# Mutating a minibinder against a Sphingomonadaceae histidine kinase

The target is a histidine kinase from Sphingomonadaceae, possibly a single domain of it.

Target sequence: MYRLISERMAWWPVLFDGVTEEGEVVTNKIELRFRILGEDDYVAWAQELAAPSVAEDGSEKAVSTDAAVARLMRVVSDWRGVGAENGEPLPFNAANFGALLQAPNVAPAVGRAYLACRRAAPEIREGN

Starting binder sequence: SEIVDLLKEYRDPADYFVIIAMLKGTDDEEEIQDAKDFFEEEVPPSPSVEEAIEILDRRLAAL

Co-folded model of the target and the binder:
Amino acid sequence: MYRLISERMAWWPVLFDGVTEEGEVVTNKIELRFRILGEDDYVAWAQELAAPSVAEDGSEKAVSTDAAVARLMRVVSDWRGVGAENGEPLPFNAANFGALLQAPNVAPAVGRAYLACRRAAPEIREGN
Amino acid sequence: SEIVDLLKEYRDPADYFVIIAMLKGTDDEEEIQDAKDFFEEEVPPSPSVEEAIEILDRRLAAL
């Protein structure tokens, strides 16, 4: 029996490089819970994600941090492996996700991970 | 470049926009220009490709 699923979710690894105080490159690994959008929703979301912001004077400006977080949280619903400076786990919410996205390399790594997740998702779901 | 390698790997027009959004996290003119050159030289013209080029042109102008 084929089961039509209206919402698909997957945990997926996200890898990004950071630098220690000693100047050494390290690879960080976290997991994000992705919502795998249907094709029409994905196209609309992807176009919105890439769209520029426009200032009141009509000039192009960078997307605000809050807007960037909101766009990504349409496909990111949870995380694992993110902690505070003292090592305690941080809950997933807009403020904490926004803080993560300020770190270098994170936003591109999230994008790469989502593309990889979408590419693999039908095979993973069918294989259980 | 790494961005061009991703564009070659992913062929869904919507994926192009996600990859372009990844470039918003960098002001590296060379990477943005490489992506634009890929769309102009190696991908058949389409409304999605034209829109992608327009976005990249706006990014270059803002540098």

All structures and changes in binding described here are computed predictions, and none comes from a measurement.

## 1. p.Asp15Ile

The starting binder is our first template, the design against which a candidate is judged. Its Asp15, on helix 2, hydrogen-bonds to target Tyr42 and lies against target Leu115.

With isoleucine here, predicted affinity decreases sharply, and the template stays. The binder can no longer be placed with confidence, so there are no new contacts to read. Isoleucine has no polar group to offer the tyrosine hydroxyl, and losing that hydrogen bond is a plausible cause.

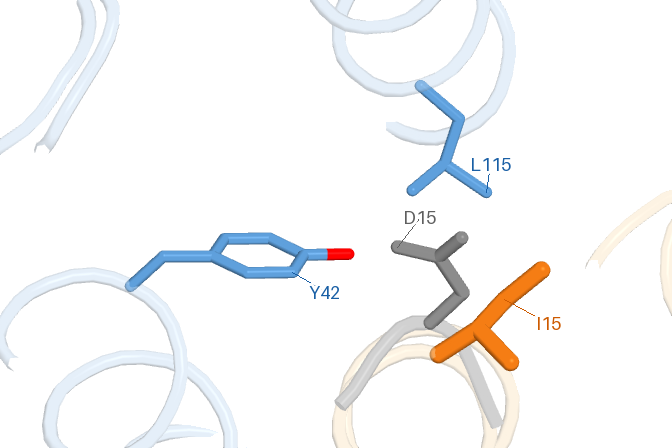
The p.Asp15Ile site with target Tyr42 and Leu115, with the old side chain in gray, the new one in orange and target residues in blue. The close-ups each come from a single predicted structure, whose polar contacts are dashed; only those that persist from model to model count as bonds in the text.

## 2. p.Ala14Phe

Binder Ala14, near the start of helix 2, rests its methyl group against target Tyr42 and Val43.

Phenylalanine is expected to hurt binding and is not kept. The modelled complex becomes uncertain. Probably the helices approach too closely here to admit an aromatic ring.

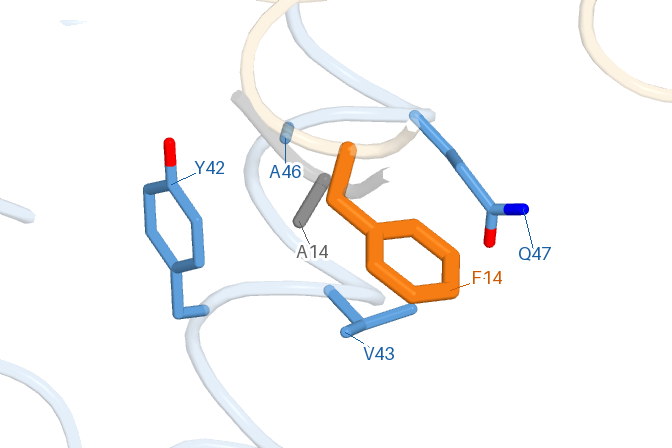
The p.Ala14Phe site with target Tyr42, Val43, Ala46 and Gln47.

## 3. p.Tyr10Glu

On binder helix 1, Tyr10 leans against target Leu115 and Arg119.

Predicted affinity is essentially unchanged, and the template keeps its tyrosine. The glutamate only grazes Arg119, while binder Arg11 now sits near that same positive charge. The ring's packing seems dispensable, and placing an acid near an arginine does not guarantee a salt bridge.

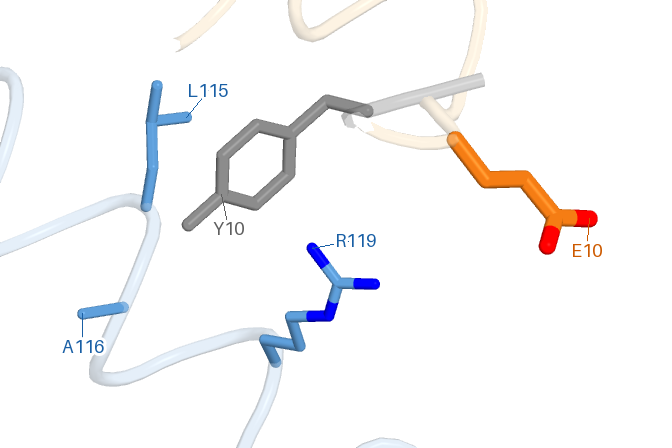
The p.Tyr10Glu site with target Leu115, Ala116 and Arg119.

## 4. p.Glu9Asp

Binder Glu9, also on helix 1, lies along target Arg119 and forms a salt bridge with it. Aspartate carries the same charge on a chain one methylene shorter.

The candidate is about level with the template by the score and is not adopted. A backbone hydrogen bond to Arg119 takes the place of the packing and the salt bridge. The ion pair may be worth little, as is common where water competes for the charges.

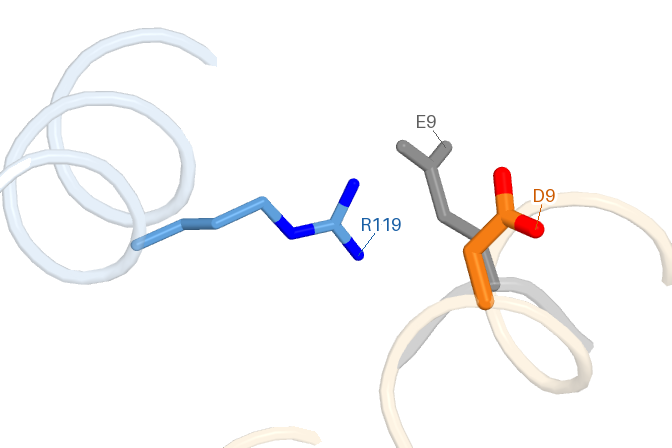
The p.Glu9Asp site with target Arg119.

## 5. p.Met22Gln

Met22, on binder helix 2, touches Pro108, Gly111 and Arg112 along a target helix.

Glutamine makes little difference to predicted binding, so methionine remains. The new side chain, similar in length but polar, touches only Pro108. In this template, the contacts with Gly111 and Arg112 appear to add little.

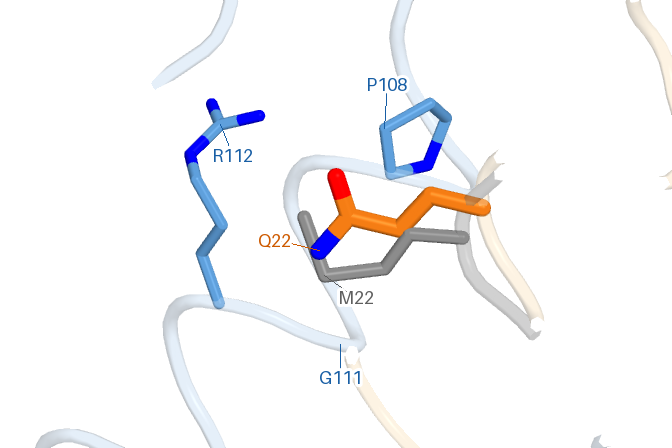
The p.Met22Gln site with target Pro108, Gly111 and Arg112.

## 6. p.Ala14Met

This candidate replaces binder Ala14, which sits against target Tyr42 and Val43, with a long, flexible side chain.

It is inferior by the score and is set aside. As with phenylalanine, no reliable binding arrangement emerges. Flexibility does not rescue the larger residue, which suggests that the difficulty is volume.

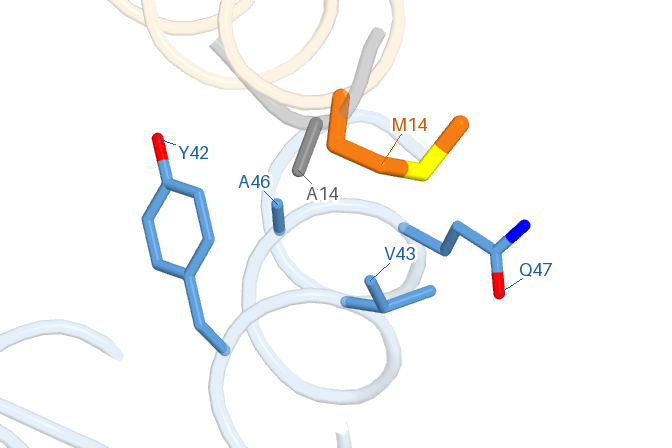
The p.Ala14Met site with target Tyr42, Val43, Ala46 and Gln47.

## 7. p.Lys24Gln

Lys24, on binder helix 2, hydrogen-bonds to the backbone of target Leu49, Ala50 and Ala51, where a helix runs into a loop. It also rests on Ala50 and lies close to the positive charge of target Arg71.

Predicted affinity increases, and this candidate becomes the template. Gln24 keeps the hydrogen bonds to Leu49 and Ala50, though lysine's other contacts go and binder Leu6 leaves target Arg112. The likely benefit is that a neutral amide can still donate to backbone carbonyls without being repelled by Arg71.

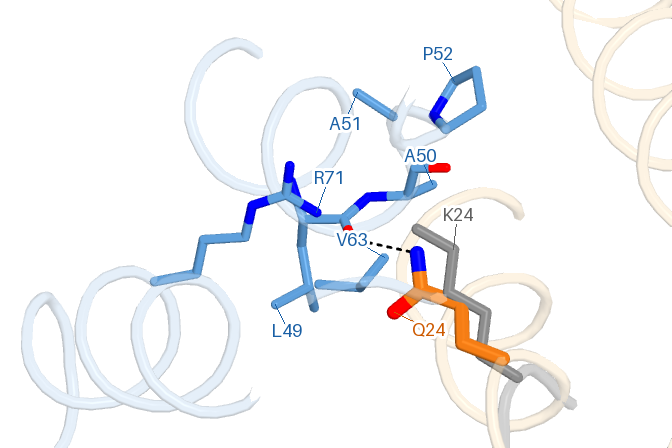
The p.Lys24Gln site with target Leu49, Ala50, Ala51, Pro52, Val63 and Arg71.

## 8. p.Asp15Asn

In the new template, binder Asp15 still hydrogen-bonds to target Tyr42 and touches target Leu115. Asparagine has nearly the same shape without the charge.

Predicted affinity holds steady, and aspartate is retained. Asn15 preserves both interactions. Elsewhere, binder Leu6 returns to target Arg112, and binder Glu9 and Tyr10 gain contacts with target Arg119, to no net benefit. Set beside isoleucine, this suggests that the position needs a small hydrogen-bonding group more than a negative charge.

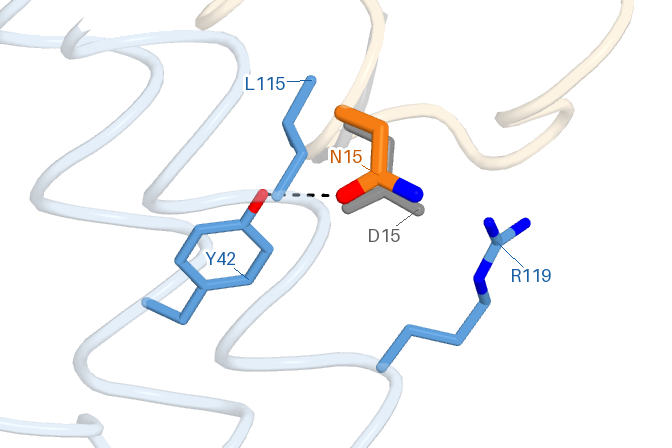
The p.Asp15Asn site with target Tyr42, Leu115 and Arg119.

## 9. p.Gln24Ser

Binder Gln24 reaches across to hydrogen-bond with the backbone of target Leu49 and Ala50.

Shortening it to serine is expected to hurt, so glutamine stays. Ser24 makes no consistent contact with the target. Its hydroxyl can donate a hydrogen bond, but presumably cannot span this gap.

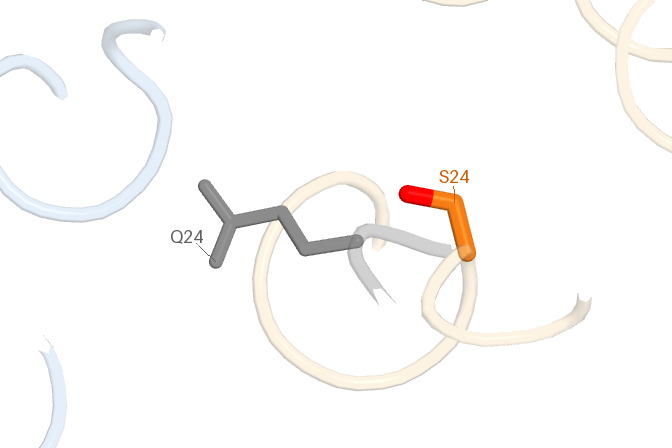
The p.Gln24Ser site, with the old binder superimposed on the new pose and no target residue near enough to draw.

## 10. p.Phe17Trp

Phe17, on binder helix 2, covers Ala46, Gln47 and Ala50 on one face of a target helix.

With tryptophan, predicted affinity decreases, and the mutation is dropped. The indole covers the same residues and binder Ile20 gains a contact with Ala50, but binder Gln24 loses its hydrogen bond to target Leu49. The larger ring may shift how the helix sits.

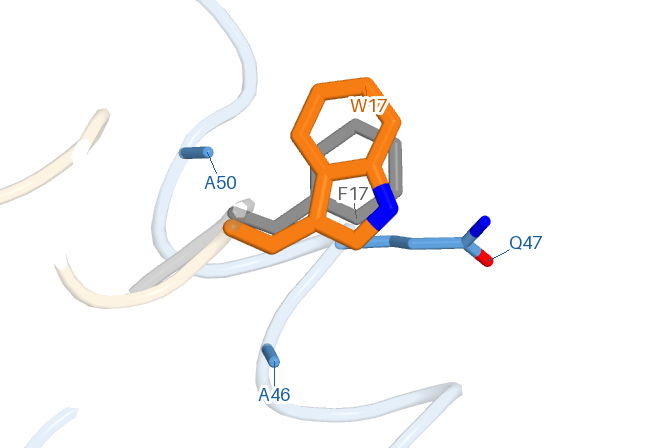
The p.Phe17Trp site with target Ala46, Gln47 and Ala50.

## 11. p.Ala21Phe

One turn further along helix 2, binder Ala21 nestles against target Leu49 and Ala50.

Phenylalanine is neither superior nor inferior by the score, and the template is unchanged. The ring keeps Leu49 and trades Ala50 for target Leu72 and Ala107. Meanwhile, binder Val18 parts from target Ala46, and binder Gln24 loses its bond to Leu49. There is room for bulk here, but the new packing may only repay what it displaces.

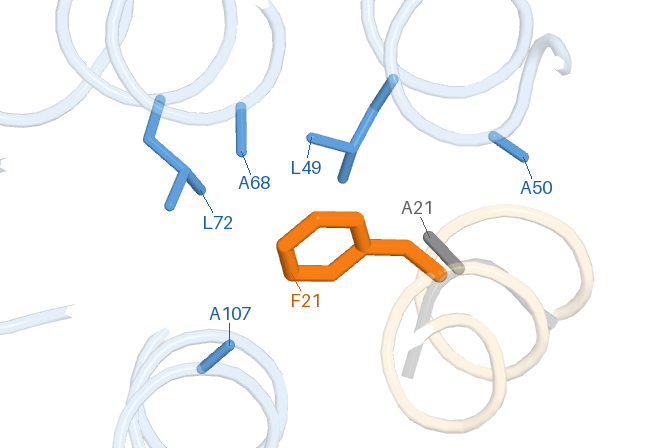
The p.Ala21Phe site with target Leu49, Ala50, Ala68, Leu72 and Ala107.

## 12. p.Phe17Lys

Here a flexible, charged chain replaces the ring of binder Phe17, which lies over target Ala46, Gln47 and Ala50.

The mutation is expected to hurt binding and is not carried forward. Lysine touches the same residues, yet binder Gln24 loses its hydrogen bonds to target Leu49 and Ala50. A narrow chain is probably a poorer cover for this largely nonpolar patch than a flat ring.

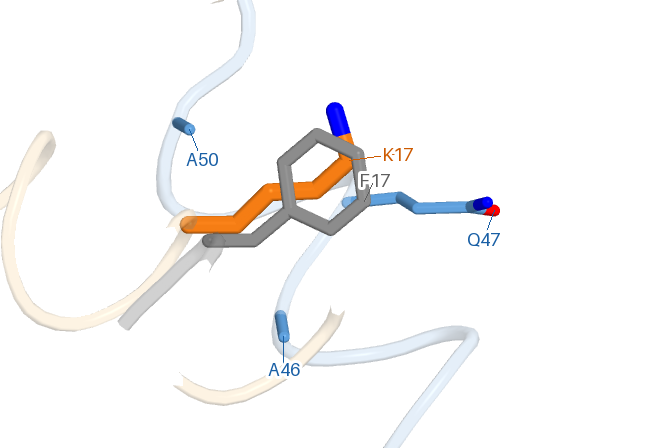
The p.Phe17Lys site with target Ala46, Gln47 and Ala50.

## 13. p.Phe17Tyr

This mutation adds just a hydroxyl to binder Phe17, on that same patch of target Ala46, Gln47 and Ala50.

By the score, tyrosine is inferior, and phenylalanine remains. The ring keeps its partners, while binder Leu6 and Glu9 gain packing against target Arg112 and Arg119, respectively. These contacts do not explain the decline, although partly removing the hydroxyl from water could carry a cost.

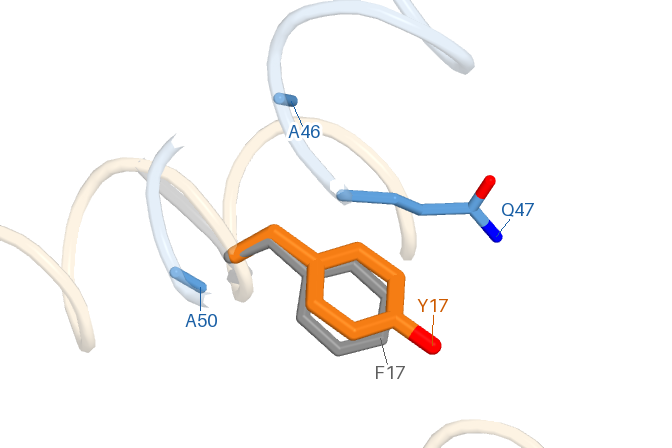
The p.Phe17Tyr site with target Ala46, Gln47 and Ala50.

## 14. p.Ala21Ser

This candidate adds a hydroxyl to binder Ala21, whose methyl meets target Leu49 and Ala50.

Predicted affinity increases greatly, and the template now carries p.Ala21Ser/p.Lys24Gln. Serine touches the same residues, and binder Ile20 comes into contact with Ala50. The helix may settle more snugly, but that Ile20 contact also appeared with p.Phe17Trp, and no hydrogen bond from serine to the target is seen. The size of the gain is therefore unexplained.

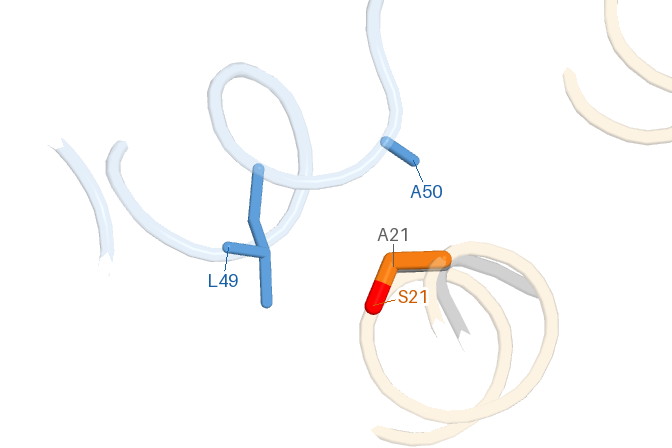
The p.Ala21Ser site with target Leu49 and Ala50.

## 15. p.Ala14Glu

Binder Ala14 remains tucked against target Tyr42 and Val43 in this template.

Glutamate decreases predicted affinity and is not kept. It touches both residues but brings its charge near target Glu39, which already has binder Asp12 nearby. Binder Val18 loses target Leu49, while binder Ala62 picks up target Glu60. Repulsion may contribute, though size is the explanation that also fits phenylalanine and methionine.

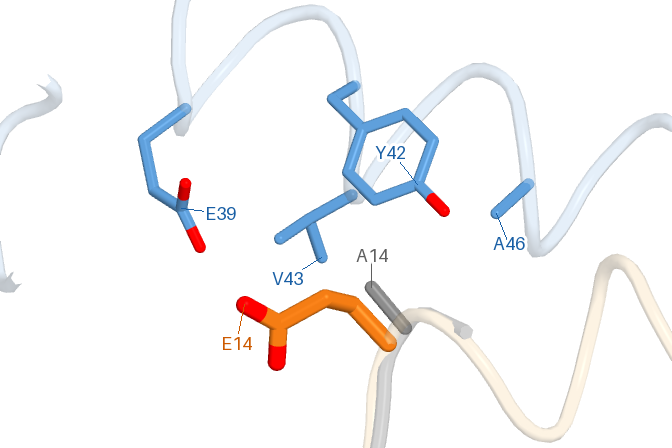
The p.Ala14Glu site with target Glu39, Tyr42, Val43 and Ala46.

## 16. p.Met22Gln

The mutation from candidate 5 returns in a template where binder Met22 touches only target Pro108.

This time it is expected to hurt, and methionine stays. Glutamine still meets Pro108, but binder Glu9 loses a backbone hydrogen bond to target Arg119. The local contacts offer no clear reason. Apparently a mutation that is neutral in one background can carry a cost once nearby positions change.

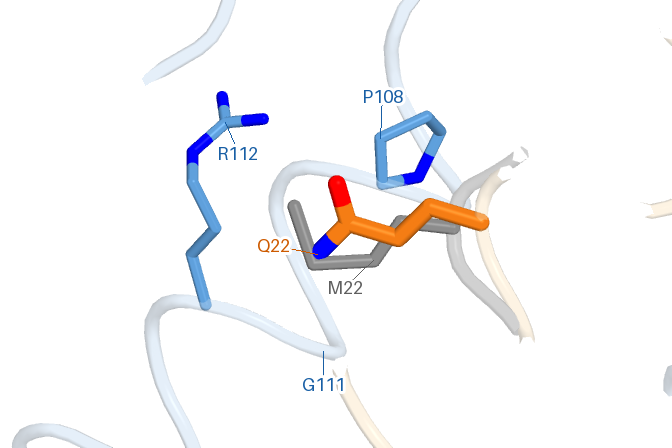
The p.Met22Gln site with target Pro108, Gly111 and Arg112.

## 17. p.Ile55Tyr

Ile55 reaches from binder helix 4 to target Ala50, which several helix 2 side chains also contact.

The candidate is far inferior by the score, and the template stands. Tyrosine hardly reaches Ala50, and binder Gln24 loses its hydrogen bond to that residue, although binder Asp15 gains packing against target Tyr42. The ring probably fits poorly into the cluster around Ala50, and it might also disturb the packing of the binder's own helices.

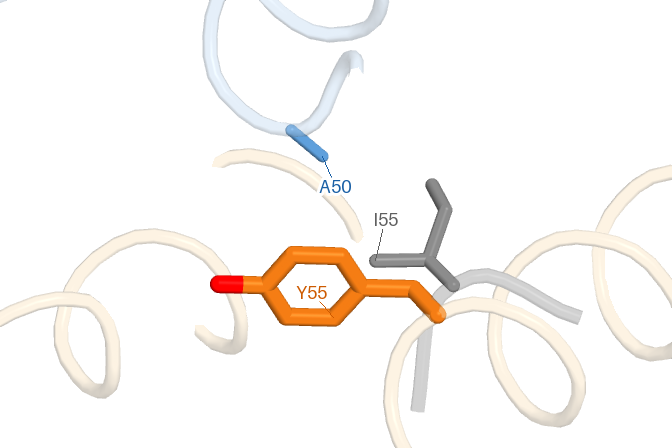
The p.Ile55Tyr site with target Ala50.

## The final design and what the target wants

The best design is candidate 14, p.Ala21Ser/p.Lys24Gln. It is far superior to the starting binder by the score, and its interface is modelled with confidence.

Final binder sequence: SEIVDLLKEYRDPADYFVIISMLQGTDDEEEIQDAKDFFEEEVPPSPSVEEAIEILDRRLAAL

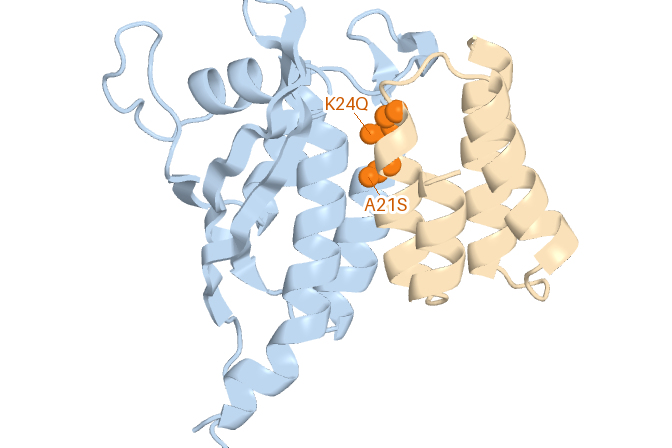
The final complex, with the target in pale blue, the binder in pale orange and the side chains from p.Ala21Ser/p.Lys24Gln as orange spheres.

The predictions favor a binder whose helix 2 lies against two helical stretches of the target, Tyr42 to Ala50 and Pro108 to Leu115. Binder Val18 bridges them and Ile19 adds contact with Leu115, though neither position was varied. Near target Tyr42, the preference is for a tiny alanine at binder position 14 and a compact hydrogen-bonding residue, aspartate or asparagine, at 15.

Around target Leu49 and Ala50, the predictions favor a plain phenyl ring at binder position 17, serine at 21 and isoleucine over tyrosine at 55. Position 24 does best with glutamine, which is neutral and long enough to reach the target backbone. Methionine is the safer choice at 22, facing target Pro108. On helix 1, positions 9 and 10 each tolerate the mutation tried, so their side-chain contacts with target Arg119 look secondary.

For predicted binding, the things to avoid in the binder are bulk at 14 or 55, loss of the hydrogen bond at 15, a larger or more polar residue at 17, and a short or positively charged side chain at 24.